# Refining a nanobody against PurS

The target is phosphoribosylformylglycinamidine synthase subunit PurS from Bacteroidota.

Target sequence: MQFEVEVNVMPQRALLDPQGRAVKNTLQQAGYQGVVDVRIGKHIVLSLEANSEDEARQQVNTLCAKVLSNPVMEGFEYSIKAL

Starting nanobody, numbered sequentially along the chain: QVQLQESGGGLVQAGGSLRLSCAASGSTYTILAMGWYRQAPGKEREFVAGISWNGNTKYADSVKGRFTISRDNAKNTVYLQMNSLKPEDTAVYYCAVSLRQYSNRPLSSERTYDYWGQGTQVTVSS

Predicted structure:
Amino acid sequence: MQFEVEVNVMPQRALLDPQGRAVKNTLQQAGYQGVVDVRIGKHIVLSLEANSEDEARQQVNTLCAKVLSNPVMEGFEYSIKAL
Amino acid sequence: QVQLQESGGGLVQAGGSLRLSCAASGSTYTILAMGWYRQAPGKEREFVAGISWNGNTKYADSVKGRFTISRDNAKNTVYLQMNSLKPEDTAVYYCAVSLRQYSNRPLSSERTYDYWGQGTQVTVSS
Repeated sequence: MQFEVEVNVMPQRALLDPQGRAVKNTLQQAGYQGVVDVRIGKHIVLSLEANSEDEARQQVNTLCAKVLSNPVMEGFEYSIKAL
Repeated sequence: QVQLQESGGGLVQAGGSLRLSCAASGSTYTILAMGWYRQAPGKEREFVAGISWNGNTKYADSVKGRFTISRDNAKNTVYLQMNSLKPEDTAVYYCAVSLRQYSNRPLSSERTYDYWGQGTQVTVSS
């Protein structure tokens, strides 16, 4: 079976986001001083083959936790549908 | 759009039991979390029970040992078995579902859930 998976990976709120901080500084230097916070993450779309929905969900949880995100620094969320 | 159809509410005497059901339809995405909330007159809506796709459950302290949540993935249906009912359990019970799995949101957070049912009344008489 084929599945489409959409993953969002974001820095955890309590932790530093150096990429967001750099973008905020750049925007403020460019005249957009009303920008008070920037948070930057990854939107990942992948296709997955698995023998069942349960197998697909287990694989996606593993991929998100171990490969697509750093569980110390980031959180993730995903949605999944069969194709 | 996801549609939620709750059933199983009604009037029951204290000490009795009810089984609530909520069927979800119209989703192309897998339903990854399901839960129950309740709201009594004049009170804030409160978490009752939640269940993830892999069967992990969470319960409010006030219902632990009396209520059991379960799900049937083939029917996209969540159940709430309510035993040893008390007048304090009288409320409108709402079904809620999520099409997203969150690494950092508990089943007891309202923000975990994307879609909400219209509610079913449960009344427990003395």

All structures and outcomes here are computed predictions, and none has been checked by experiment.

## Round 1

The binder's Tyr29 changes to Arg and Arg100 to Leu. Tyr29, in CDR1, rests against target Ser79, Ile80 and Lys81. Arg100, in CDR3, touches target Tyr78 and forms a salt bridge with Glu77.

Predicted affinity is far lower than for the starting design, and no reliable binding pose emerges. Leucine cannot pair with Glu77, and a new arginine near Lys81 may be repelled, so either replacement could be responsible.

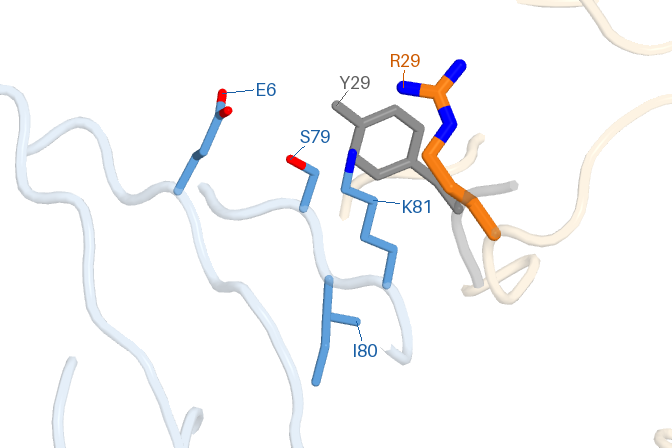
Tyr29 to Arg, overlaid on the earlier pose near target Ser79, Ile80 and Lys81, with the old side chain gray, the new one orange and target residues blue. These views use one predicted model apiece and draw its polar contacts as dashes; the text goes by what most predictions agree on, which may be fewer bonds.

## Round 2

In CDR3, Leu99 becomes Lys and Arg100 becomes Gln. Leu99 only grazes target Tyr78 and Ser79, while Arg100 pairs with Glu77.

The variant underperforms badly in silico, and its placement is uncertain. Glutamine is polar but uncharged, and a lysine next door apparently cannot make up for the missing salt bridge.

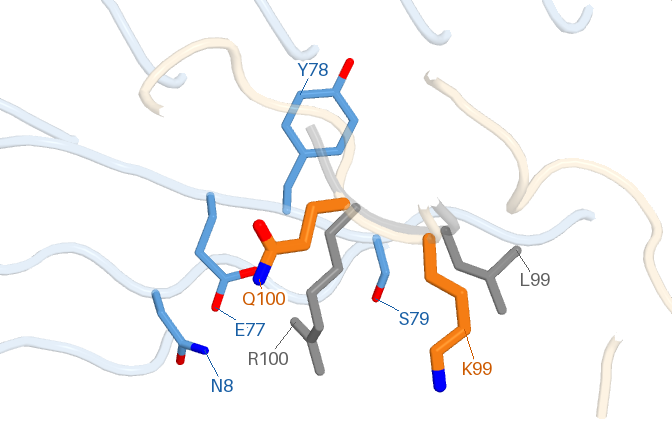
Leu99 to Lys and Arg100 to Gln, overlaid on the earlier pose by target Glu77, Tyr78 and Ser79.

## Round 3

Two CDR1 residues change, Thr28 to Ile and Tyr29 to Phe. Thr28 brushes target Lys81, and Tyr29 lies along Ser79 to Lys81.

Predicted affinity is lower. The pose shifts, bringing Ile28 onto target Ser79 and Phe29 onto Glu77 through Ser79, while binder Leu32 loses Ile80. The greasier loop seems to slide along the target strand into a poorer fit.

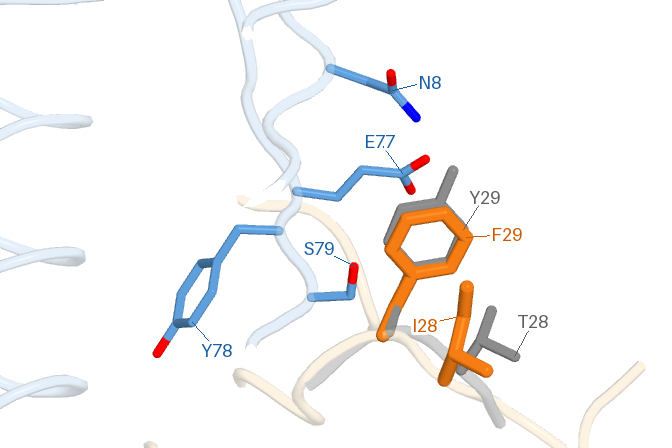
Thr28 to Ile and Tyr29 to Phe near target Glu77, Tyr78 and Ser79, with the old binder overlaid on the new pose.

## Round 4

This round changes Leu99 to Gly and Ser103 to Gly. Leu99 has little target contact, but Ser103 sits against target Phe76 and hydrogen-bonds to its backbone through both main chain and side chain.

The pair underperforms in silico, with no dependable pose. Glycine removes the serine hydroxyl and adds flexibility, which may make CDR3 harder to hold against the target.

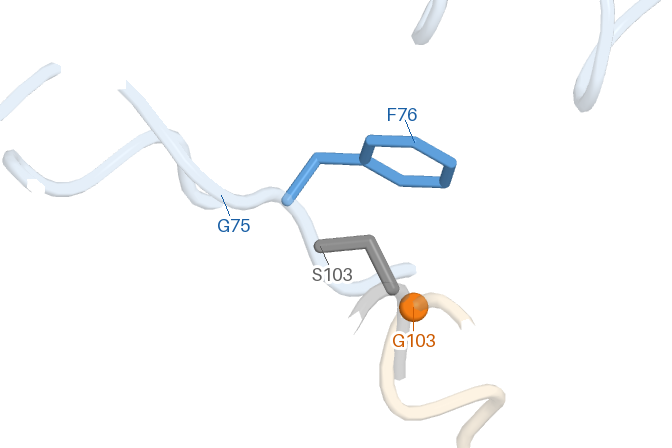
Ser103 to Gly beside target Gly75 and Phe76.

## Round 5

The replacements are Leu32 to Met in CDR1 and Leu99 to Asn in CDR3. Leu32 contacts target Arg57, Tyr78 and Ile80, where a helix meets a strand. Leu99 lies at the fringe of the interface.

This variant outperforms the starting design in silico, and both replacements are kept. Met32 retains Arg57 and Tyr78 but leaves Ile80, and Asn99 just skims Ser79. Elsewhere, binder Thr28 settles on target Lys81, the Ile31 backbone hydrogen-bonds to Arg57, and Trp53 reaches Asn61. The gain may come from this reseating of the loops.

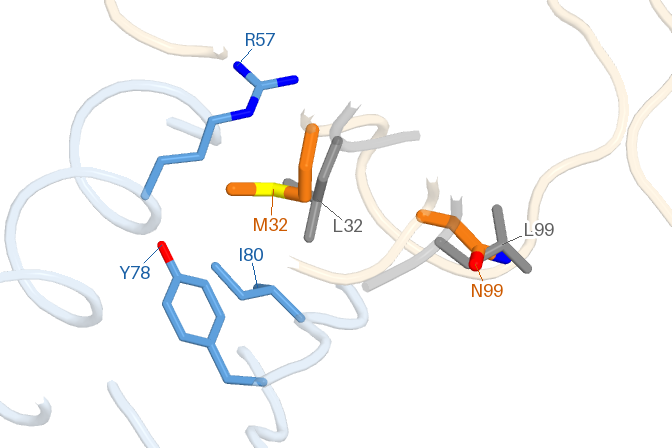
Leu32 to Met and Leu99 to Asn, with target Arg57, Tyr78 and Ile80.

## Round 6

Within CDR1, Thr30 changes to Met and Met32 to Phe. Thr30 touches target Arg57 and hydrogen-bonds to the Ile80 backbone through its hydroxyl and main chain. Met32 leans on Arg57 and Tyr78.

Predicted affinity is higher, making this the best design so far. Met30 keeps the main-chain bond and nestles among target Phe3, Glu53, Arg57 and Ile80, while Phe32 restores contact with Ile80. Fuller nonpolar packing between helix and strand probably outweighs losing both the hydroxyl and a hydrogen bond from binder Asn73 to target Asp54.

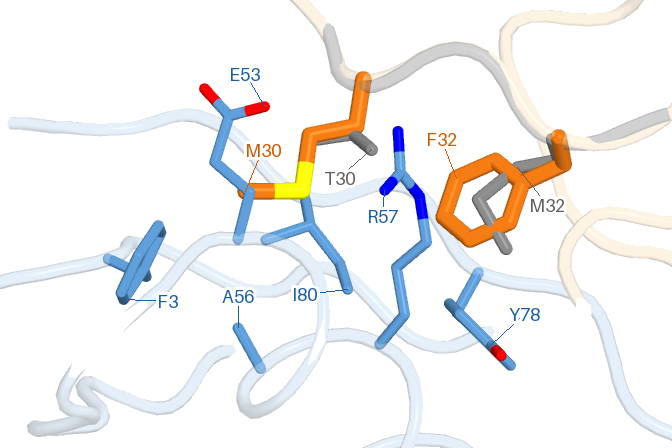
Thr30 to Met and Met32 to Phe among target Phe3, Glu53, Arg57, Tyr78 and Ile80.

## Round 7

Tyr29 changes to Val, and Gln101 to Val. Tyr29 covers target Ser79 and Lys81. Gln101, in CDR3, lies against target Tyr78 and pairs with its backbone.

In silico, the variant underperforms the best design so far by a wide margin and finds no convincing pose. Valine can still make backbone hydrogen bonds, so the likelier problem is position 29, which loses both its ring and its hydroxyl.

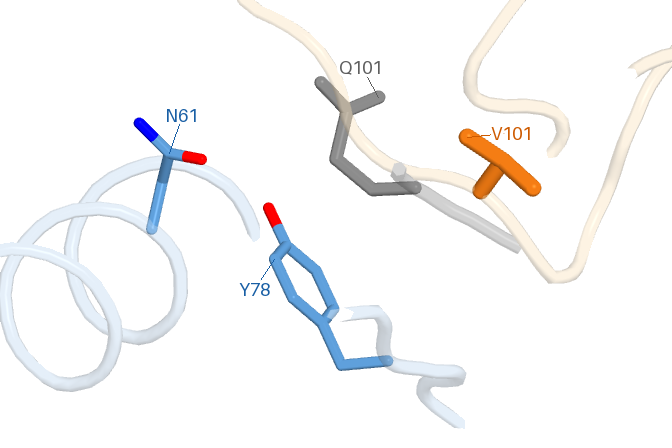
Gln101 to Val, overlaid on the earlier pose near target Asn61 and Tyr78.

## Round 8

Here Phe32 becomes Tyr and Arg100 becomes Lys. Phe32 fits against target Arg57, Tyr78 and Ile80, and Arg100 touches Ser79 while pairing with Glu77.

Though both replacements are conservative, predicted affinity is much lower. Tyr32 hydrogen-bonds to the Ile80 backbone but no longer packs against that residue. Lys100 hardly reaches the target and makes no salt bridge. Arginine's length and broad charged tip may matter, and the added hydroxyl may sit poorly in a nonpolar spot.

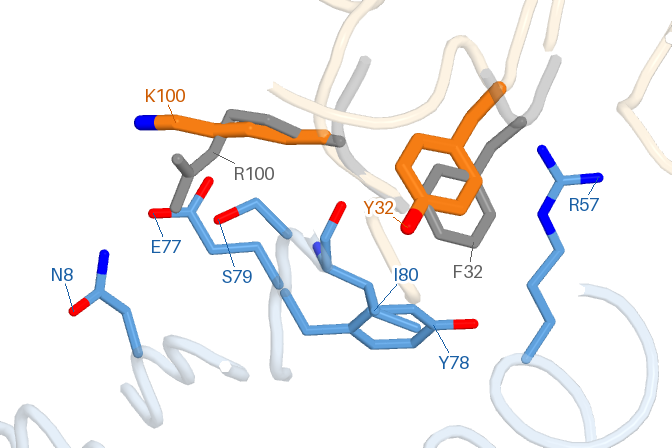
Phe32 to Tyr and Arg100 to Lys, with target Arg57 and Glu77 through Ile80.

## Round 9

The next pair is Ile31 to Asp in CDR1 and Tyr102 to Trp in CDR3. The Ile31 backbone hydrogen-bonds to target Arg57, and Tyr102 rests on Glu77.

The design underperforms heavily in silico, and its pose is unresolved. Aspartate could disturb the shape of CDR1, or tryptophan could crowd CDR3, but the contacts do not settle the cause.

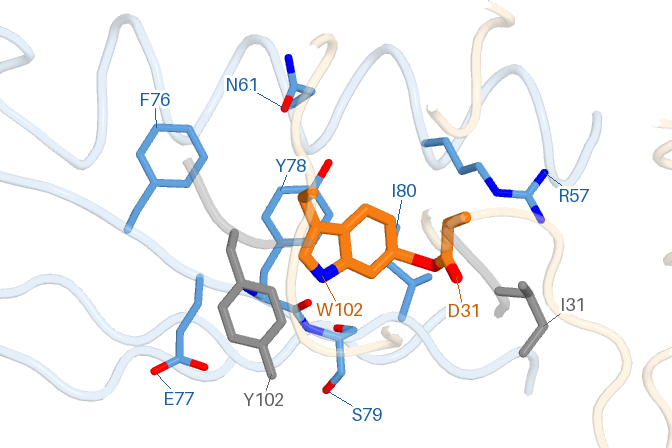
Ile31 to Asp and Tyr102 to Trp, overlaid on the earlier pose near target Arg57, Glu77 and Tyr78.

## Round 10

Phe32 changes to Lys and Asn99 to Asp. Phe32 sits among target Arg57, Tyr78 and Ile80, whereas Asn99 makes only glancing contact with Tyr78 and Ser79.

Predicted affinity is far lower, with no trustworthy pose. Lysine brings positive charge into a largely nonpolar site beside Arg57, a plausible penalty, though Asp99 may also contribute.

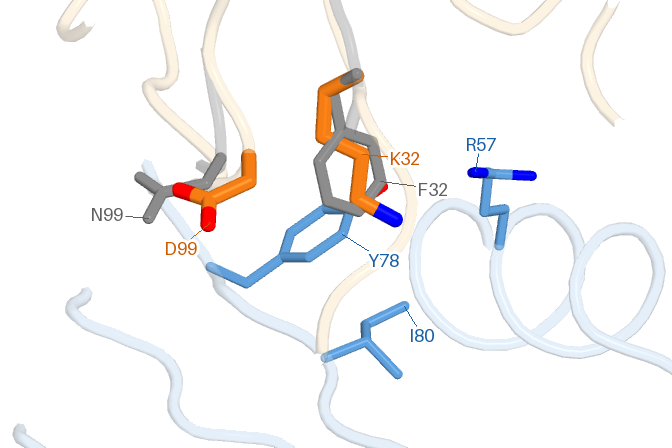
Phe32 to Lys and Asn99 to Asp, overlaid on the earlier pose by target Arg57, Tyr78 and Ile80.

## Round 11

Ser52 changes to Asn, and Gln101 to Val. Ser52, in CDR2, has no consistent target contact. Gln101 lies against target Tyr78 and pairs with its backbone.

The variant outperforms the best design so far in silico and takes its place. Val101 keeps the same contacts, Asn52 stays clear of the target, and a like-charge approach between binder Arg111 and target Arg13 disappears. Valine favors extended backbones and may steady the strand pairing, although its effect cannot be separated from that of Asn52. The result also points toward Val29 as the problem in round 7.

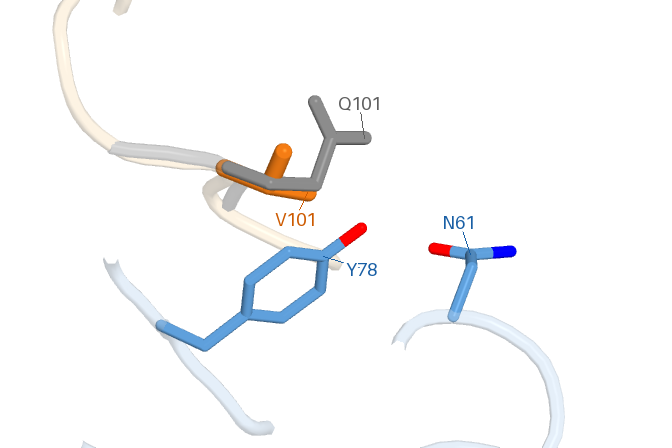
Gln101 to Val beside target Asn61 and Tyr78.

## Round 12

Met30 returns to Thr and Val101 to Gln. Met30 contacts target Phe3, Glu53, Arg57 and Ile80, and Val101 lies against Tyr78.

Predicted affinity is sharply lower. Thr30 adds hydrogen bonds to Glu53 and the Ile80 backbone but falls short of Phe3, while Gln101 keeps the Tyr78 contacts. Nonpolar side chains at one or both positions appear to be worth more than the extra hydrogen bonds.

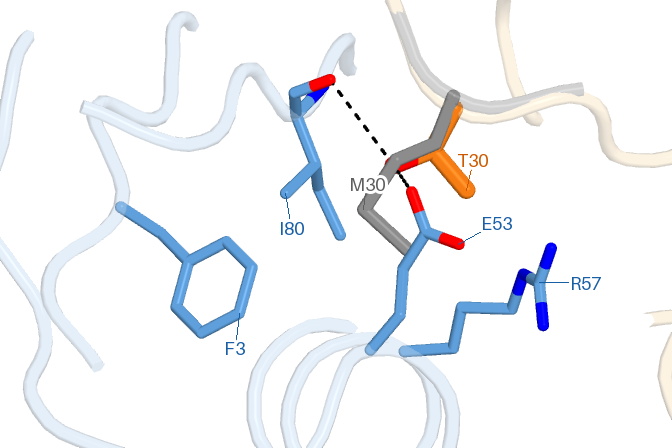
Met30 to Thr among target Phe3, Glu53, Arg57 and Ile80.

## Round 13

The replacements are Trp53 to Asp and Tyr102 to Gln. Trp53, in CDR2, spreads over Arg57, Gln58 and Asn61 of the target helix. Tyr102 rests on target Glu77.

This combination underperforms in silico. Asp53 forms a salt bridge with Arg57 but gives up the rest of the helix, and Gln102 still touches Glu77. Binder Tyr29 gains a hydrogen bond to target Glu6, yet Met30 loses Phe3 and Arg57, and Ile31 loses its bond to Arg57. The new polar contacts probably cannot repay the lost packing.

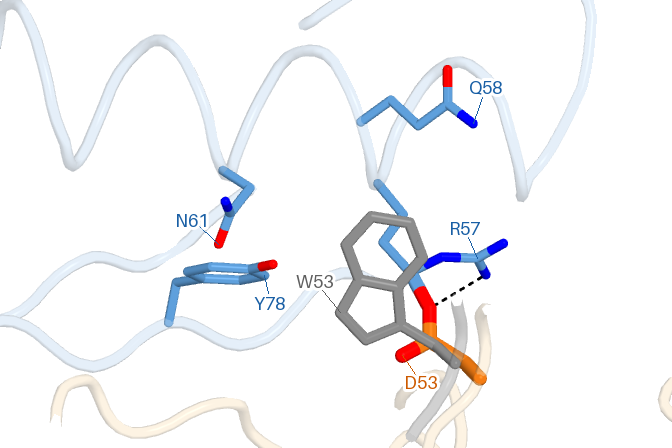
Trp53 to Asp near target Arg57, Gln58 and Asn61.

## Round 14

In CDR3, Arg100 becomes Pro and Tyr102 becomes Glu. Both old residues contact target Glu77, and Arg100 also lies against Tyr78 and Ser79.

Predicted affinity is much lower, and no clear pose is found. Proline removes the salt bridge and constrains the backbone, while Glu102 would likely repel Glu77.

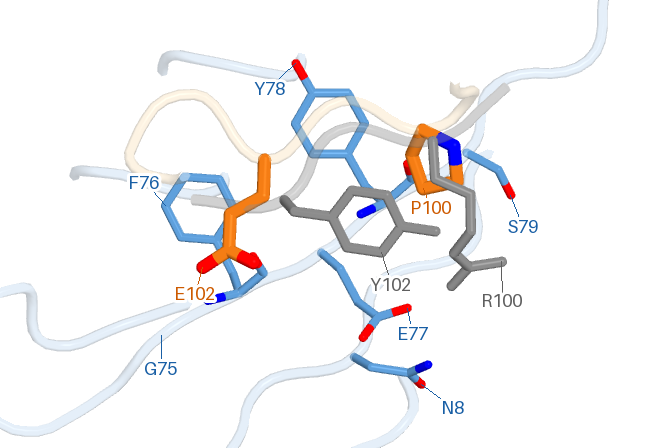
Arg100 to Pro and Tyr102 to Glu, overlaid on the earlier pose along target Phe76 to Ser79.

## Round 15

Trp53 changes to Phe and Ser103 to Arg. Trp53 covers target Arg57, Gln58 and Asn61, and Ser103 hydrogen-bonds to the Phe76 backbone.

The variant strongly underperforms in silico. Phe53 moves to target Glu53 and Asp54. Arg103 keeps the main-chain bond to Phe76, but its side chain bonds to the backbones of Pro71 and Glu74 instead. Leaving the tryptophan's patch, losing the serine's short link to Phe76, or both could explain the drop.

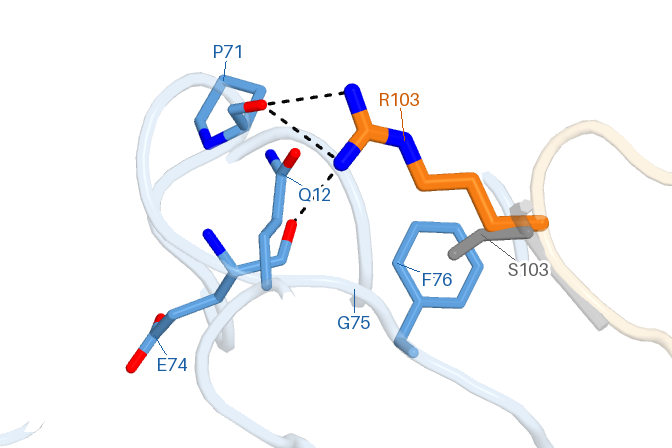
Ser103 to Arg near target Pro71, Glu74 and Phe76.

## Round 16

This round changes Arg100 to Phe and Tyr102 to Lys. Arg100 makes the salt bridge to target Glu77, and Tyr102 leans on the same glutamate.

Predicted affinity is again far lower, and the binder has no well-defined placement. Moving the positive charge to position 102 does not seem to substitute for arginine at 100, though losing the tyrosine may also matter.

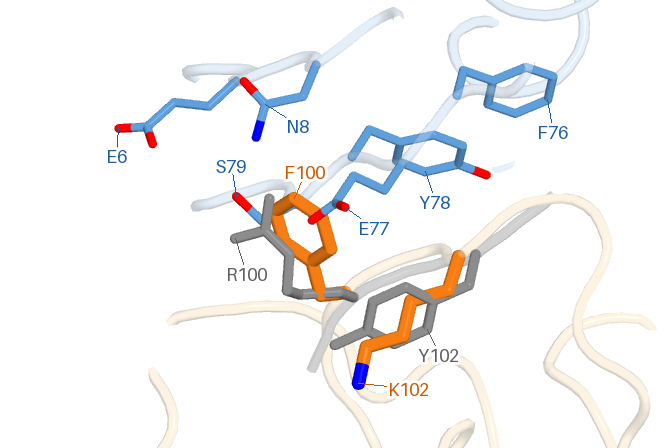
Arg100 to Phe and Tyr102 to Lys, overlaid on the earlier pose near target Glu77, Tyr78 and Ser79.

## Round 17

In CDR1, Tyr29 becomes Thr and Phe32 becomes Met. Tyr29 touches target Ser79 and Lys81, and Phe32 touches Arg57, Tyr78 and Ile80.

Predicted affinity is about the same, and the replacements are not carried forward. Thr29 contacts Ser79 through Lys81, Met32 lets go of Ile80, and binder Thr28 loses Lys81. Position 29 apparently needs no ring. Since threonine resembles valine in shape, the contrast with round 7 hints that a hydroxyl helps, though the rest of the binder differs too.

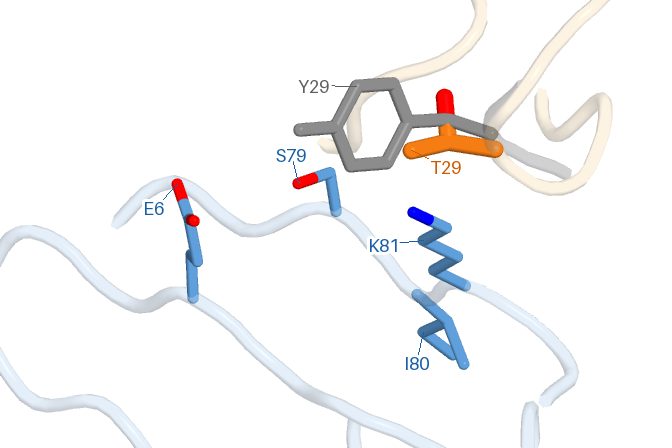
Tyr29 to Thr beside target Ser79, Ile80 and Lys81.

## Round 18

Phe32 changes to Lys and Trp53 to Tyr. Both old residues contact target Arg57, with Phe32 also reaching Tyr78 and Ile80, and Trp53 reaching Gln58 and Asn61.

The pair underperforms severely in silico, leaving the pose undetermined. As in round 10, lysine beside Arg57 is a likely cause, and tyrosine may cover the helix less well than tryptophan.

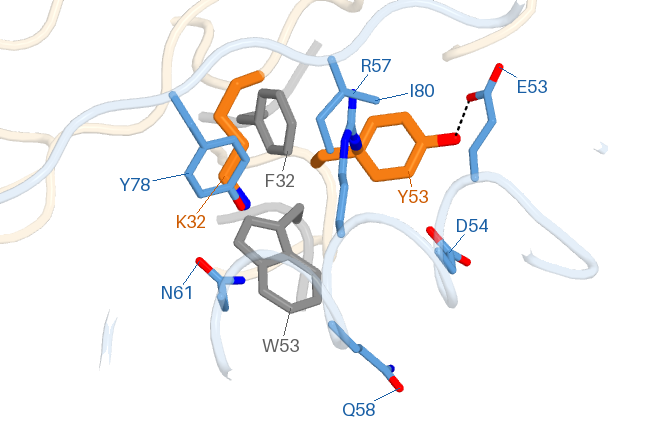
Phe32 to Lys and Trp53 to Tyr, overlaid on the earlier pose near target Arg57, Asn61, Tyr78 and Ile80.

## The best design and what the target wants

The round 11 design is best overall, with a confidently modelled interface and far higher predicted affinity than the start. It carries Thr30 to Met, Leu32 to Phe, Ser52 to Asn, Leu99 to Asn and Gln101 to Val.

Final sequence: QVQLQESGGGLVQAGGSLRLSCAASGSTYMIFAMGWYRQAPGKEREFVAGINWNGNTKYADSVKGRFTISRDNAKNTVYLQMNSLKPEDTAVYYCAVSNRVYSNRPLSSERTYDYWGQGTQVTVSS

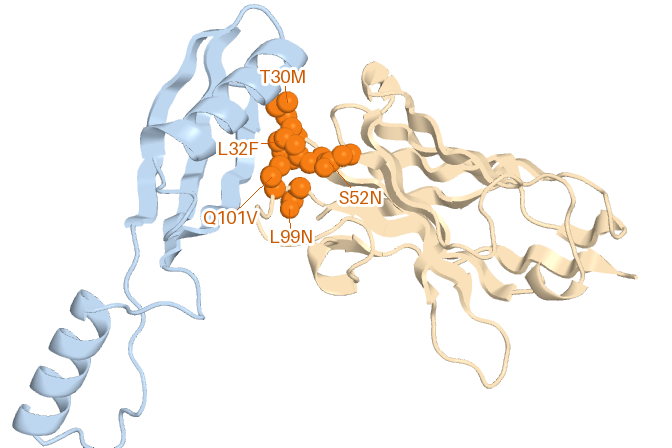
The final complex, with the target pale blue, the binder pale orange and the changed side chains as orange spheres.

The predictions favor a binder that pairs with the target's strand, here through backbone bonds from Met30 to Ile80, Val101 to Tyr78 and Ser103 to Phe76. Between that strand and the helix, they favor nonpolar bulk: Met at binder position 30 reaching target Phe3, Phe or Met at 32 against Tyr78, and Trp at 53 across Arg57, Gln58 and Asn61. In CDR3 they favor Arg100 paired with target Glu77, Tyr102 beside it and a small hydroxyl side chain at 103. Tyr or Thr suits position 29.

Because replacements came in pairs, these preferences remain inferences. The predictions argue most consistently against replacing Arg100, even with lysine. They also disfavor lysine at 32, smaller side chains at 53, and trading nonpolar packing for extra hydrogen bonds or salt bridges.